Mutating an antibody Fv against a fibronectin type-III domain-containing protein

The target is a fibronectin type-III domain-containing protein from Percomorphaceae fish, possibly a single domain of it, and the starting design is an antibody Fv that lies across its strands and adjoining loops. All structures and outcomes here are computed, and however believable, they are not measurements.

Target sequence: DSGGHKTYFYYSIVMDPIENVKPKDSTTMIVEFTPSTGASEYIVRVQNNDGFFREDTVLMSPAEIENLTPFTSYSFSIMAVNSGGRSQPSLSVTGKTGTVMQ

Starting design: VH: QVQLKESGPGLVAPSQSLSITCTVSGLSLATGPFNWVRQPPGKGLEWLGMIFSDDDKRYNSTLKSRLSISKDNSKSQIFLKMNSLQTIDDARYYCVRGMSGIDAFHYWGQGTLVTVSA VL: QAVVTQESALTTSPGETVTLTCRSSTGAVIGKNNVNWVQEKPDHLFTGLIGATNKRVPGVPARFSGSLIGDKAALTITGAQTEDEAIYFCALQLNKQIVFGGGTKLTVL

The predicted pose of the binder on its target:
Amino acid sequence: DSGGHKTYFYYSIVMDPIENVKPKDSTTMIVEFTPSTGASEYIVRVQNNDGFFREDTVLMSPAEIENLTPFTSYSFSIMAVNSGGRSQPSLSVTGKTGTVMQ
Amino acid sequence: QVQLKESGPGLVAPSQSLSITCTVSGLSLATGPFNWVRQPPGKGLEWLGMIFSDDDKRYNSTLKSRLSISKDNSKSQIFLKMNSLQTIDDARYYCVRGMSGIDAFHYWGQGTLVTVSA
Amino acid sequence: QAVVTQESALTTSPGETVTLTCRSSTGAVIGKNNVNWVQEKPDHLFTGLIGATNKRVPGVPARFSGSLIGDKAALTITGAQTEDEAIYFCALQLNKQIVFGGGTKLTVL
């Protein structure tokens, strides 16, 4: 394999749980997390029970996850990334976007 | 500058396997999903599947039994393997990457032409 | 099998506004379908224009806009230019997959 020390250590690290997910509005969720030391960026995985799937690359907490459907529950997990690779994903946390005109 | 370049065999005999490599520069493979798409001559686009940053995958359900997508982050390479090729699989094959939070299909490779013939 | 349908061809003139549509056999197109629009020019030059239904990719001219109109997704080109002559594909997330439409050949005369 590649043999990089950073790569080995990062693959064994599980990203800390997301601290909070909350709606900003009907189409945007706020994802709050504790930054991982040494990370250059983070990947938020977004899914729902209807088969929606996406990954968003974000730089810092809090992260805004845009362009979602109103009044819809989504599952979120996060990974940290550095030059050696990515962490294992955090546990998933569920949050729901707001309603339109409410 | 993000660049994607597909490399494949060109010509494949019927019933044989296809292996295509996408070499990526300007972007880490640890940072998001990549897609495989094909276009048969004179026809439209067909999505084949994708691989996420954590190696989770999605496949076109009609082709799933014949497809395998993988990647090697250290070599910046993404792989497509397709088994049991027939002439219906003639196409230009592309690896494709989107812009985070916006789209899935902004960055395309030049594509590699695959022809299935005896 | 979900089918995504687009006009096969449309003709417009420089300066005119033209709207291309994208329809799903499974029902109305909505935000969860995560609509993308892709442009193909000769020779096999593909570029993404719009994602997430209406979000223009940086660098794409402002004359391109995406929307939902009725039960369909739409790509509108306001003030079409001769270089906009191309084939335009939409793509939708349906049933944990991505499904492309058949493409619309836009001619600008």

Numbering is sequential along each chain, rather than following an antibody scheme. Antibody residues are labelled heavy-chain or light-chain, and unlabelled residues are the target's.

At the outset, heavy-chain F52 in CDR-H2 rests against the strand residues R45, F53 and E55, while heavy-chain D54 and D56 form salt bridges with R45. Heavy-chain M50 and R58 and light-chain Q93 also lie against F53. CDR-H3 hydrogen-bonds to T57 and N67, and CDR-L1 reaches D50, F52 and T69. Each variant is made from, and compared with, the template, meaning the best design so far.

1. Light-chain G31T and K32Q, in CDR-L1, are predicted to weaken binding. The lysine paired with D50 and contacted T69, whereas the neutral glutamine only grazes them, and the new threonine merely brushes L68. Losing the salt bridge without a firm substitute may be the cost, though neither mutation is tested alone.

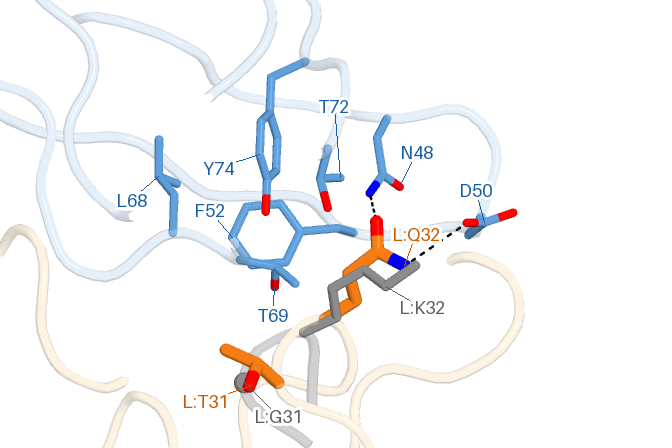
Light-chain K32Q and G31T near the target's D50, L68 and T69, with old side chains gray, new ones orange and target residues blue. In every panel, a dashed line is a polar contact in that particular model; a bond that most other predictions lack is treated as absent in the text.

2. With heavy-chain D54K, D56N and S100V, the design ranks far lower, and no reliable pose emerges. Both aspartates paired with R45; asparagine lacks their charge, and lysine would probably repel the arginine. Valine also lacks the hydroxyl that heavy-chain S100 offered to the T57 backbone.

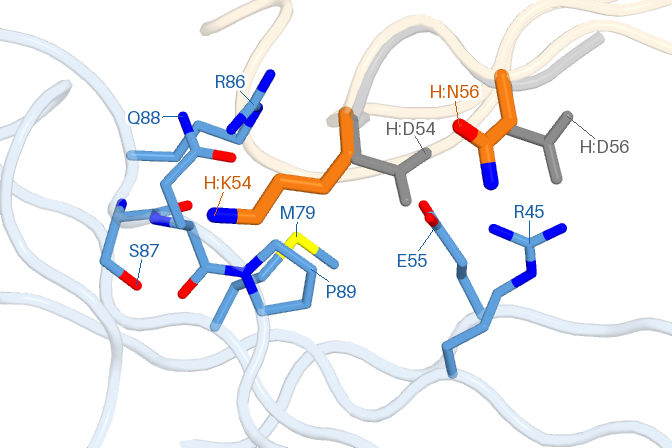
Heavy-chain D54K and D56N laid onto the template's pose, near the target's R45, E55 and R86.

3. Heavy-chain F52V and D56L are expected to hurt severely, leaving the placement of the antibody uncertain. Valine is probably too small to span R45, F53 and E55 as the aromatic ring did, and leucine cannot keep the salt bridge to R45.

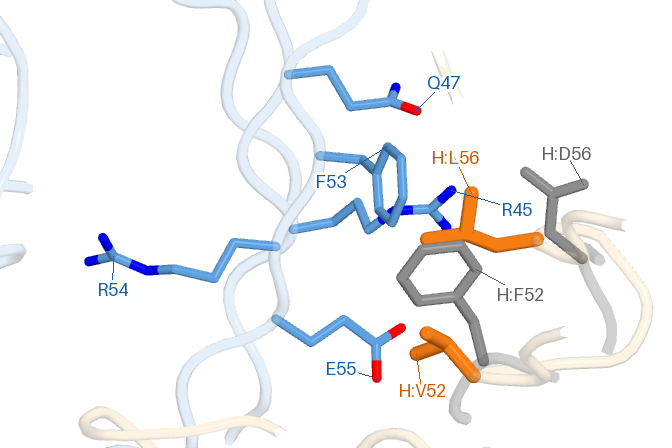
Heavy-chain F52V and D56L laid onto the template's pose, beside the target's R45, F53 and E55.

4. The variant with heavy-chain T31P, P33Q and R58H ranks much lower and has no dependable pose. In CDR-H1, the threonine skimmed I43 and V81 and the proline leaned on E55, so relocating a rigid proline may distort the loop. Histidine may also fall short of Q47, to which the arginine hydrogen-bonded.

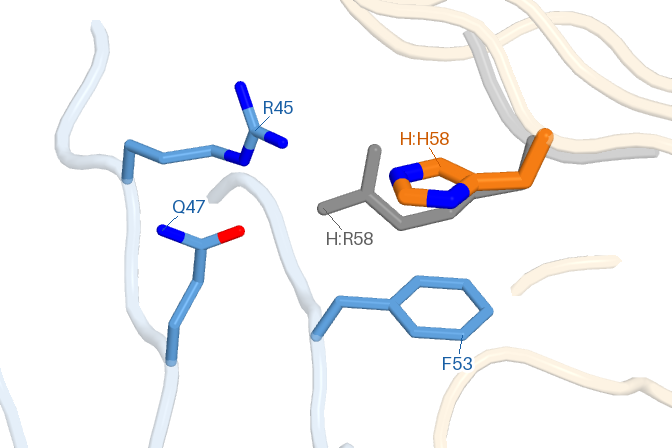
Heavy-chain R58H laid onto the template's pose, with the target's R45, Q47 and F53.

5. Combining heavy-chain G32Y and G101S with light-chain N34L gives far weaker predicted binding, again without a trustworthy pose. The first glycine sat close to I43 and E55, and the second bonded to N67 through its backbone, so added side chains may crowd the interface. Leucine also replaces a polar side chain resting on the target's F52.

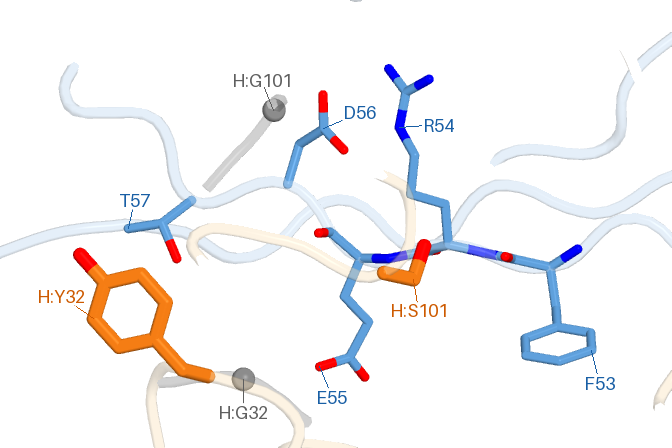
Heavy-chain G101S and G32Y laid onto the template's pose, near the target's R54, E55 and T57.

6. Heavy-chain M50L and S53T together with light-chain K32Q are expected to help, and this variant becomes the template. The pose shifts. Leucine keeps the methionine's contact with F53, and threonine leans on R86 where serine hydrogen-bonded to it and to E55. The glutamine, only loosely engaged in variant 1, now hydrogen-bonds to N67, T69 and Y74 and lies against the target's F52. Heavy-chain D54 also escapes the like charge of E55. The D50 salt bridge thus appears dispensable, although the gain cannot be assigned to one mutation.

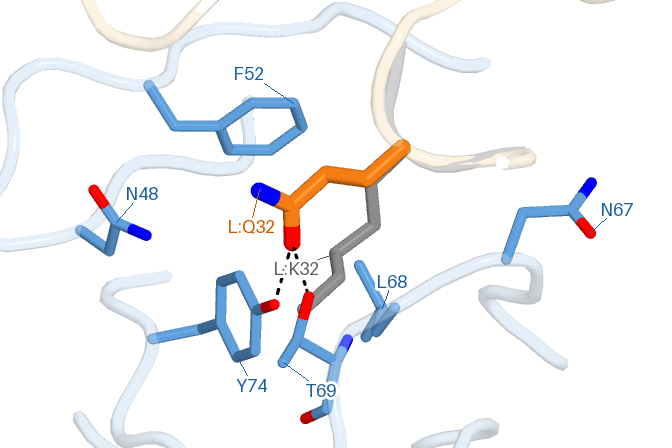
Light-chain K32Q, with the old binder laid onto the new pose, among the target's F52, N67, T69 and Y74.

7. Heavy-chain A30L and R58L drop the design far down the ranking, with no convincing pose. In this template the alanine's backbone bonds to that of R86, and the arginine bonds to Q47 while covering F53. Leucines could disturb both arrangements, by added bulk at the first site and lost polarity at the second.

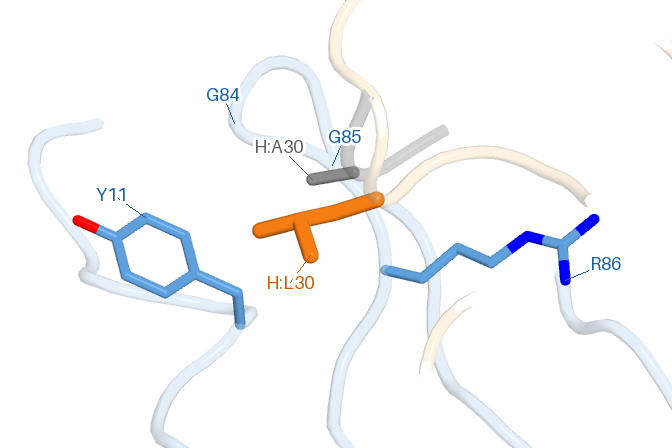
Heavy-chain A30L laid onto the template's pose, beside the target's G85 and R86.

8. Much weaker binding is predicted for heavy-chain T31Q, L50T and D54E, whose pose is unresolved. Threonine offers F53 less hydrophobic surface than leucine did, and glutamine may unsettle a backbone that was bonded to R86. Glutamate keeps the charge facing R45, but its extra length may fit poorly beside P89.

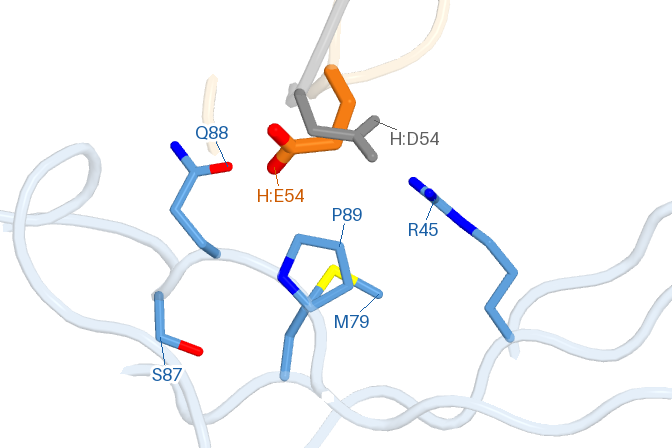
Heavy-chain D54E with the target's R45, M79 and P89.

9. Heavy-chain P33I and G98T with light-chain K96N rank higher and are carried forward. Where proline hardly reached E55, isoleucine packs against both R54 and E55. As the pose shifts, heavy-chain T31 settles on I43 and V81 and heavy-chain T53 on I43, while heavy-chain A30 loses its bond to R86 and heavy-chain R58 leaves F53. Better packing may explain the gain. Contacts suggest no benefit from the other mutations, since the new threonine has no lasting target partner and the asparagine touches G51 less than lysine did.

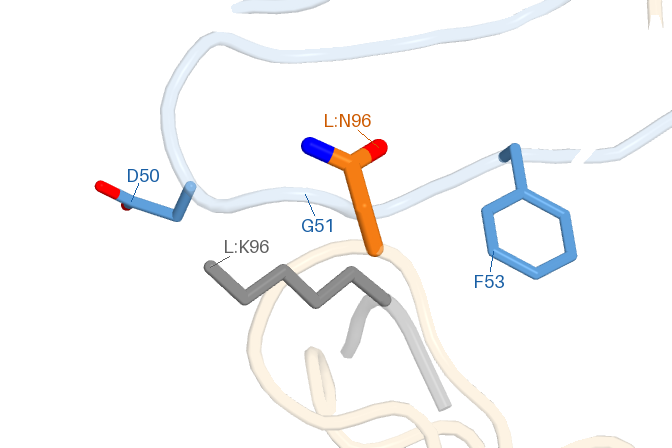
Light-chain K96N near the target's D50, G51 and F53.

10. Heavy-chain A30L, I33V and L50F are expected to hurt considerably. Leucine gains contact with V81 and G85, but the shorter valine retains E55 without reaching R54. Phenylalanine still meets F53, yet packing on V81, M79 and P89 is lost at heavy-chain T31, T53 and D54 respectively. The larger ring or the smaller valine may seat the loops less well.

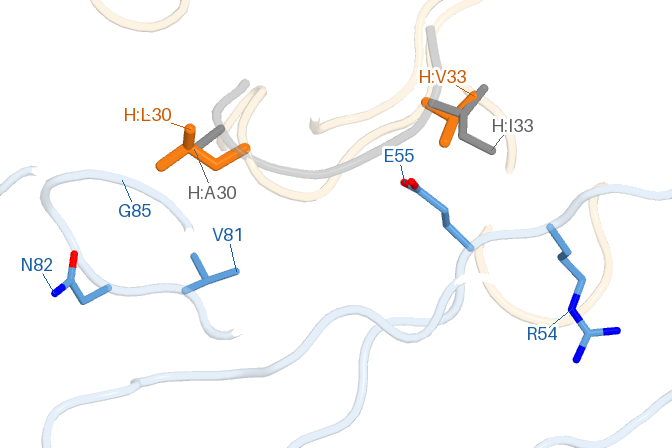
Heavy-chain A30L and I33V with the target's R54, E55, V81 and G85.

11. The variant carrying heavy-chain I33G and light-chain Q32S and N96K is predicted to bind far more weakly. Glycine gives up the packing on R54 and E55, and in the shifted pose heavy-chain T31 and T53 come away from I43. Serine keeps a bond to T69 but not the glutamine's bond to N48. The restored lysine rests on D50 and G51, which apparently does not compensate.

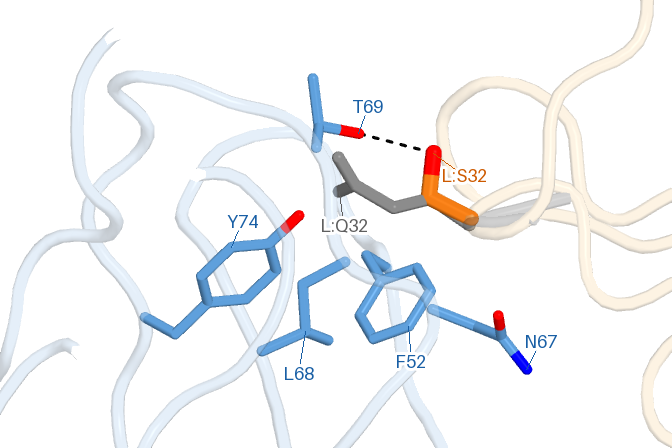
Light-chain Q32S, with the old binder laid onto the new pose, near the target's N67, L68 and T69.

12. Heavy-chain T31D and S100R rank far lower and yield no credible pose. Aspartate would put a charge against the hydrophobic I43 and V81, near the acidic E41. Arginine is probably too bulky for the spot where serine bonded to the T57 backbone.

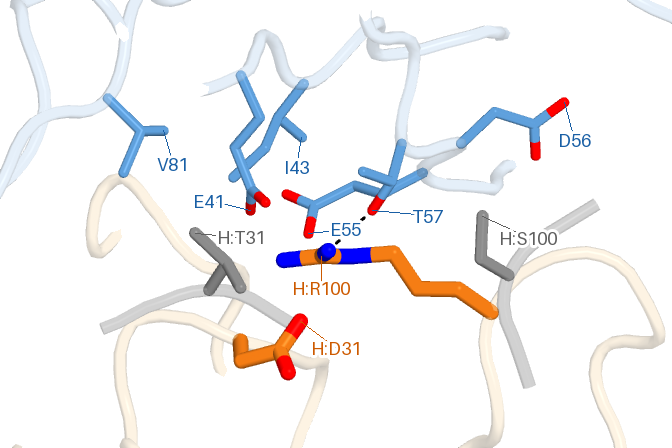
Heavy-chain S100R and T31D with the target's E41, I43, T57 and V81.

13. Heavy-chain A30L and R58L, the pair from variant 7, are now predicted to bind more tightly and enter the template. The first leucine covers V81, G85 and R86, where alanine only brushed R86. The second gives up the bond to Q47, but packs on F53 and removes a positive charge beside R45. Heavy-chain D103 also gains a salt bridge with R54. The reversal probably reflects the pose reached in variant 9, in which the alanine and arginine had fewer contacts to lose.

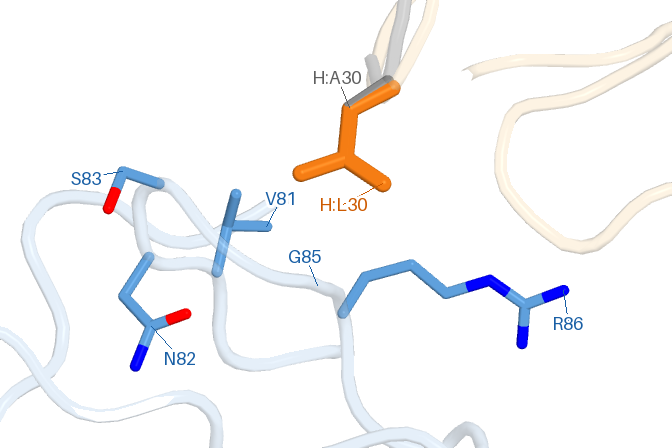
Heavy-chain A30L beside the target's V81, G85 and R86.

14. A large loss of affinity is predicted for heavy-chain I33P and light-chain Q32S, with no well-defined pose. Proline may not reproduce the isoleucine's packing on E55, and serine is probably too short to span N48, T69 and T72 as glutamine does. Earlier templates accommodated this proline, so its effect may depend on its surroundings.

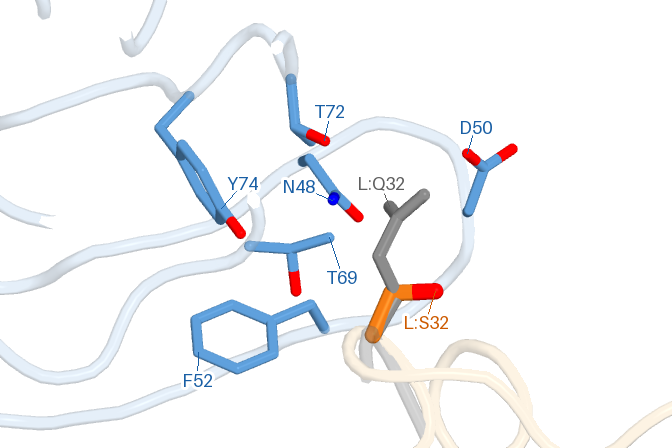
Light-chain Q32S laid onto the template's pose, near the target's N48, T69 and T72.

15. Heavy-chain F52E and light-chain N34D are expected to hurt badly, and the antibody cannot be placed with confidence. Glutamate might attract R45, but it removes the ring lying on F53 and brings a like charge to E55. Aspartate would press a charge against the target's aromatic F52.

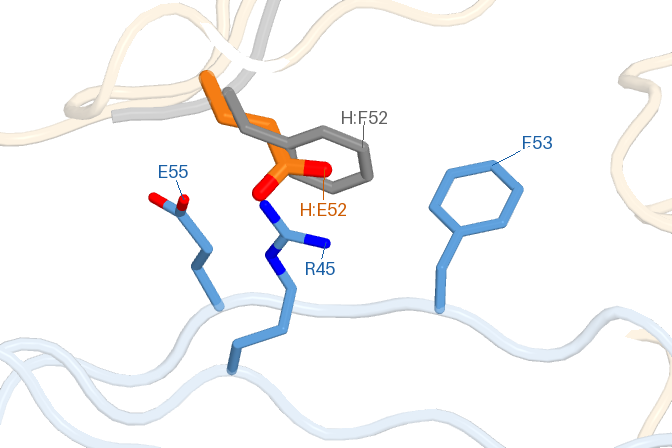
Heavy-chain F52E laid onto the template's pose, with the target's R45, F53 and E55.

16. With heavy-chain G32L, D54F and S100G, the ranking falls steeply and no firm pose is found. Phenylalanine cannot form the aspartate's salt bridge with R45, glycine lacks the hydroxyl that bonded to T57, and leucine may crowd E55.

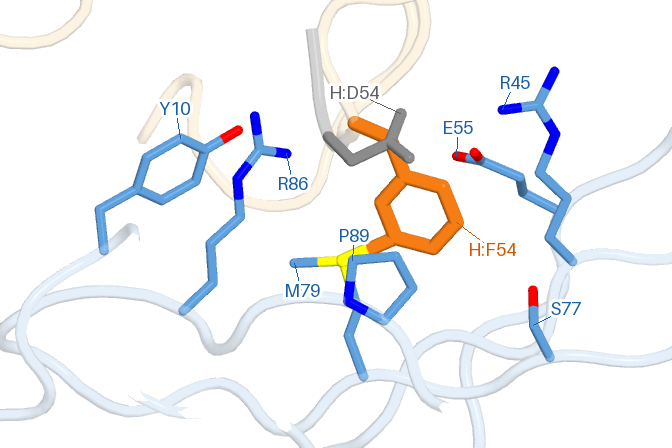
Heavy-chain D54F among the target's R45, M79, R86 and P89.

The best design is variant 13, which ranks far above the start and has a confidently predicted interface. It carries heavy-chain A30L, P33I, M50L, S53T, R58L and G98T, and light-chain K32Q and K96N.

Final design: VH: QVQLKESGPGLVAPSQSLSITCTVSGLSLLTGIFNWVRQPPGKGLEWLGLIFTDDDKLYNSTLKSRLSISKDNSKSQIFLKMNSLQTIDDARYYCVRTMSGIDAFHYWGQGTLVTVSA VL: QAVVTQESALTTSPGETVTLTCRSSTGAVIGQNNVNWVQEKPDHLFTGLIGATNKRVPGVPARFSGSLIGDKAALTITGAQTEDEAIYFCALQLNNQIVFGGGTKLTVL

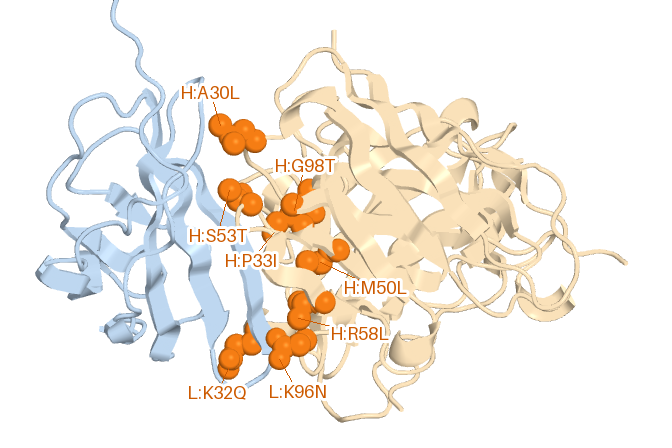
The whole final complex, with the target pale blue, the binder pale orange and side chains that differ from the start as orange spheres.

Because mutations always come in groups, preferences at single positions are inferences. The predictions favor a hydrophobic cover for the target's F53, made of aromatic heavy-chain F52 and aliphatic heavy-chain L50 and L58. They favor acidic partners for the nearby arginines: heavy-chain D54 and D56 for R45, heavy-chain D55 for R86, and heavy-chain D103 for R54. Uncharged heavy-chain L30, T31, I33 and T53 suit the surface formed by I43, M79, V81 and E55, although the leucines at heavy-chain positions 30 and 58 are favored only after the changes of variant 9. Small heavy-chain S100 and G101 supply hydrogen bonds around T57 and N67, and the neutral amides of light-chain Q32 and N34 suit the region of N48, F52 and T69.

The predictions disfavor variants that remove the aspartates facing R45, replace heavy-chain F52, shorten heavy-chain I33, put charges against hydrophobic residues, or enlarge heavy-chain G32, S100 or G101.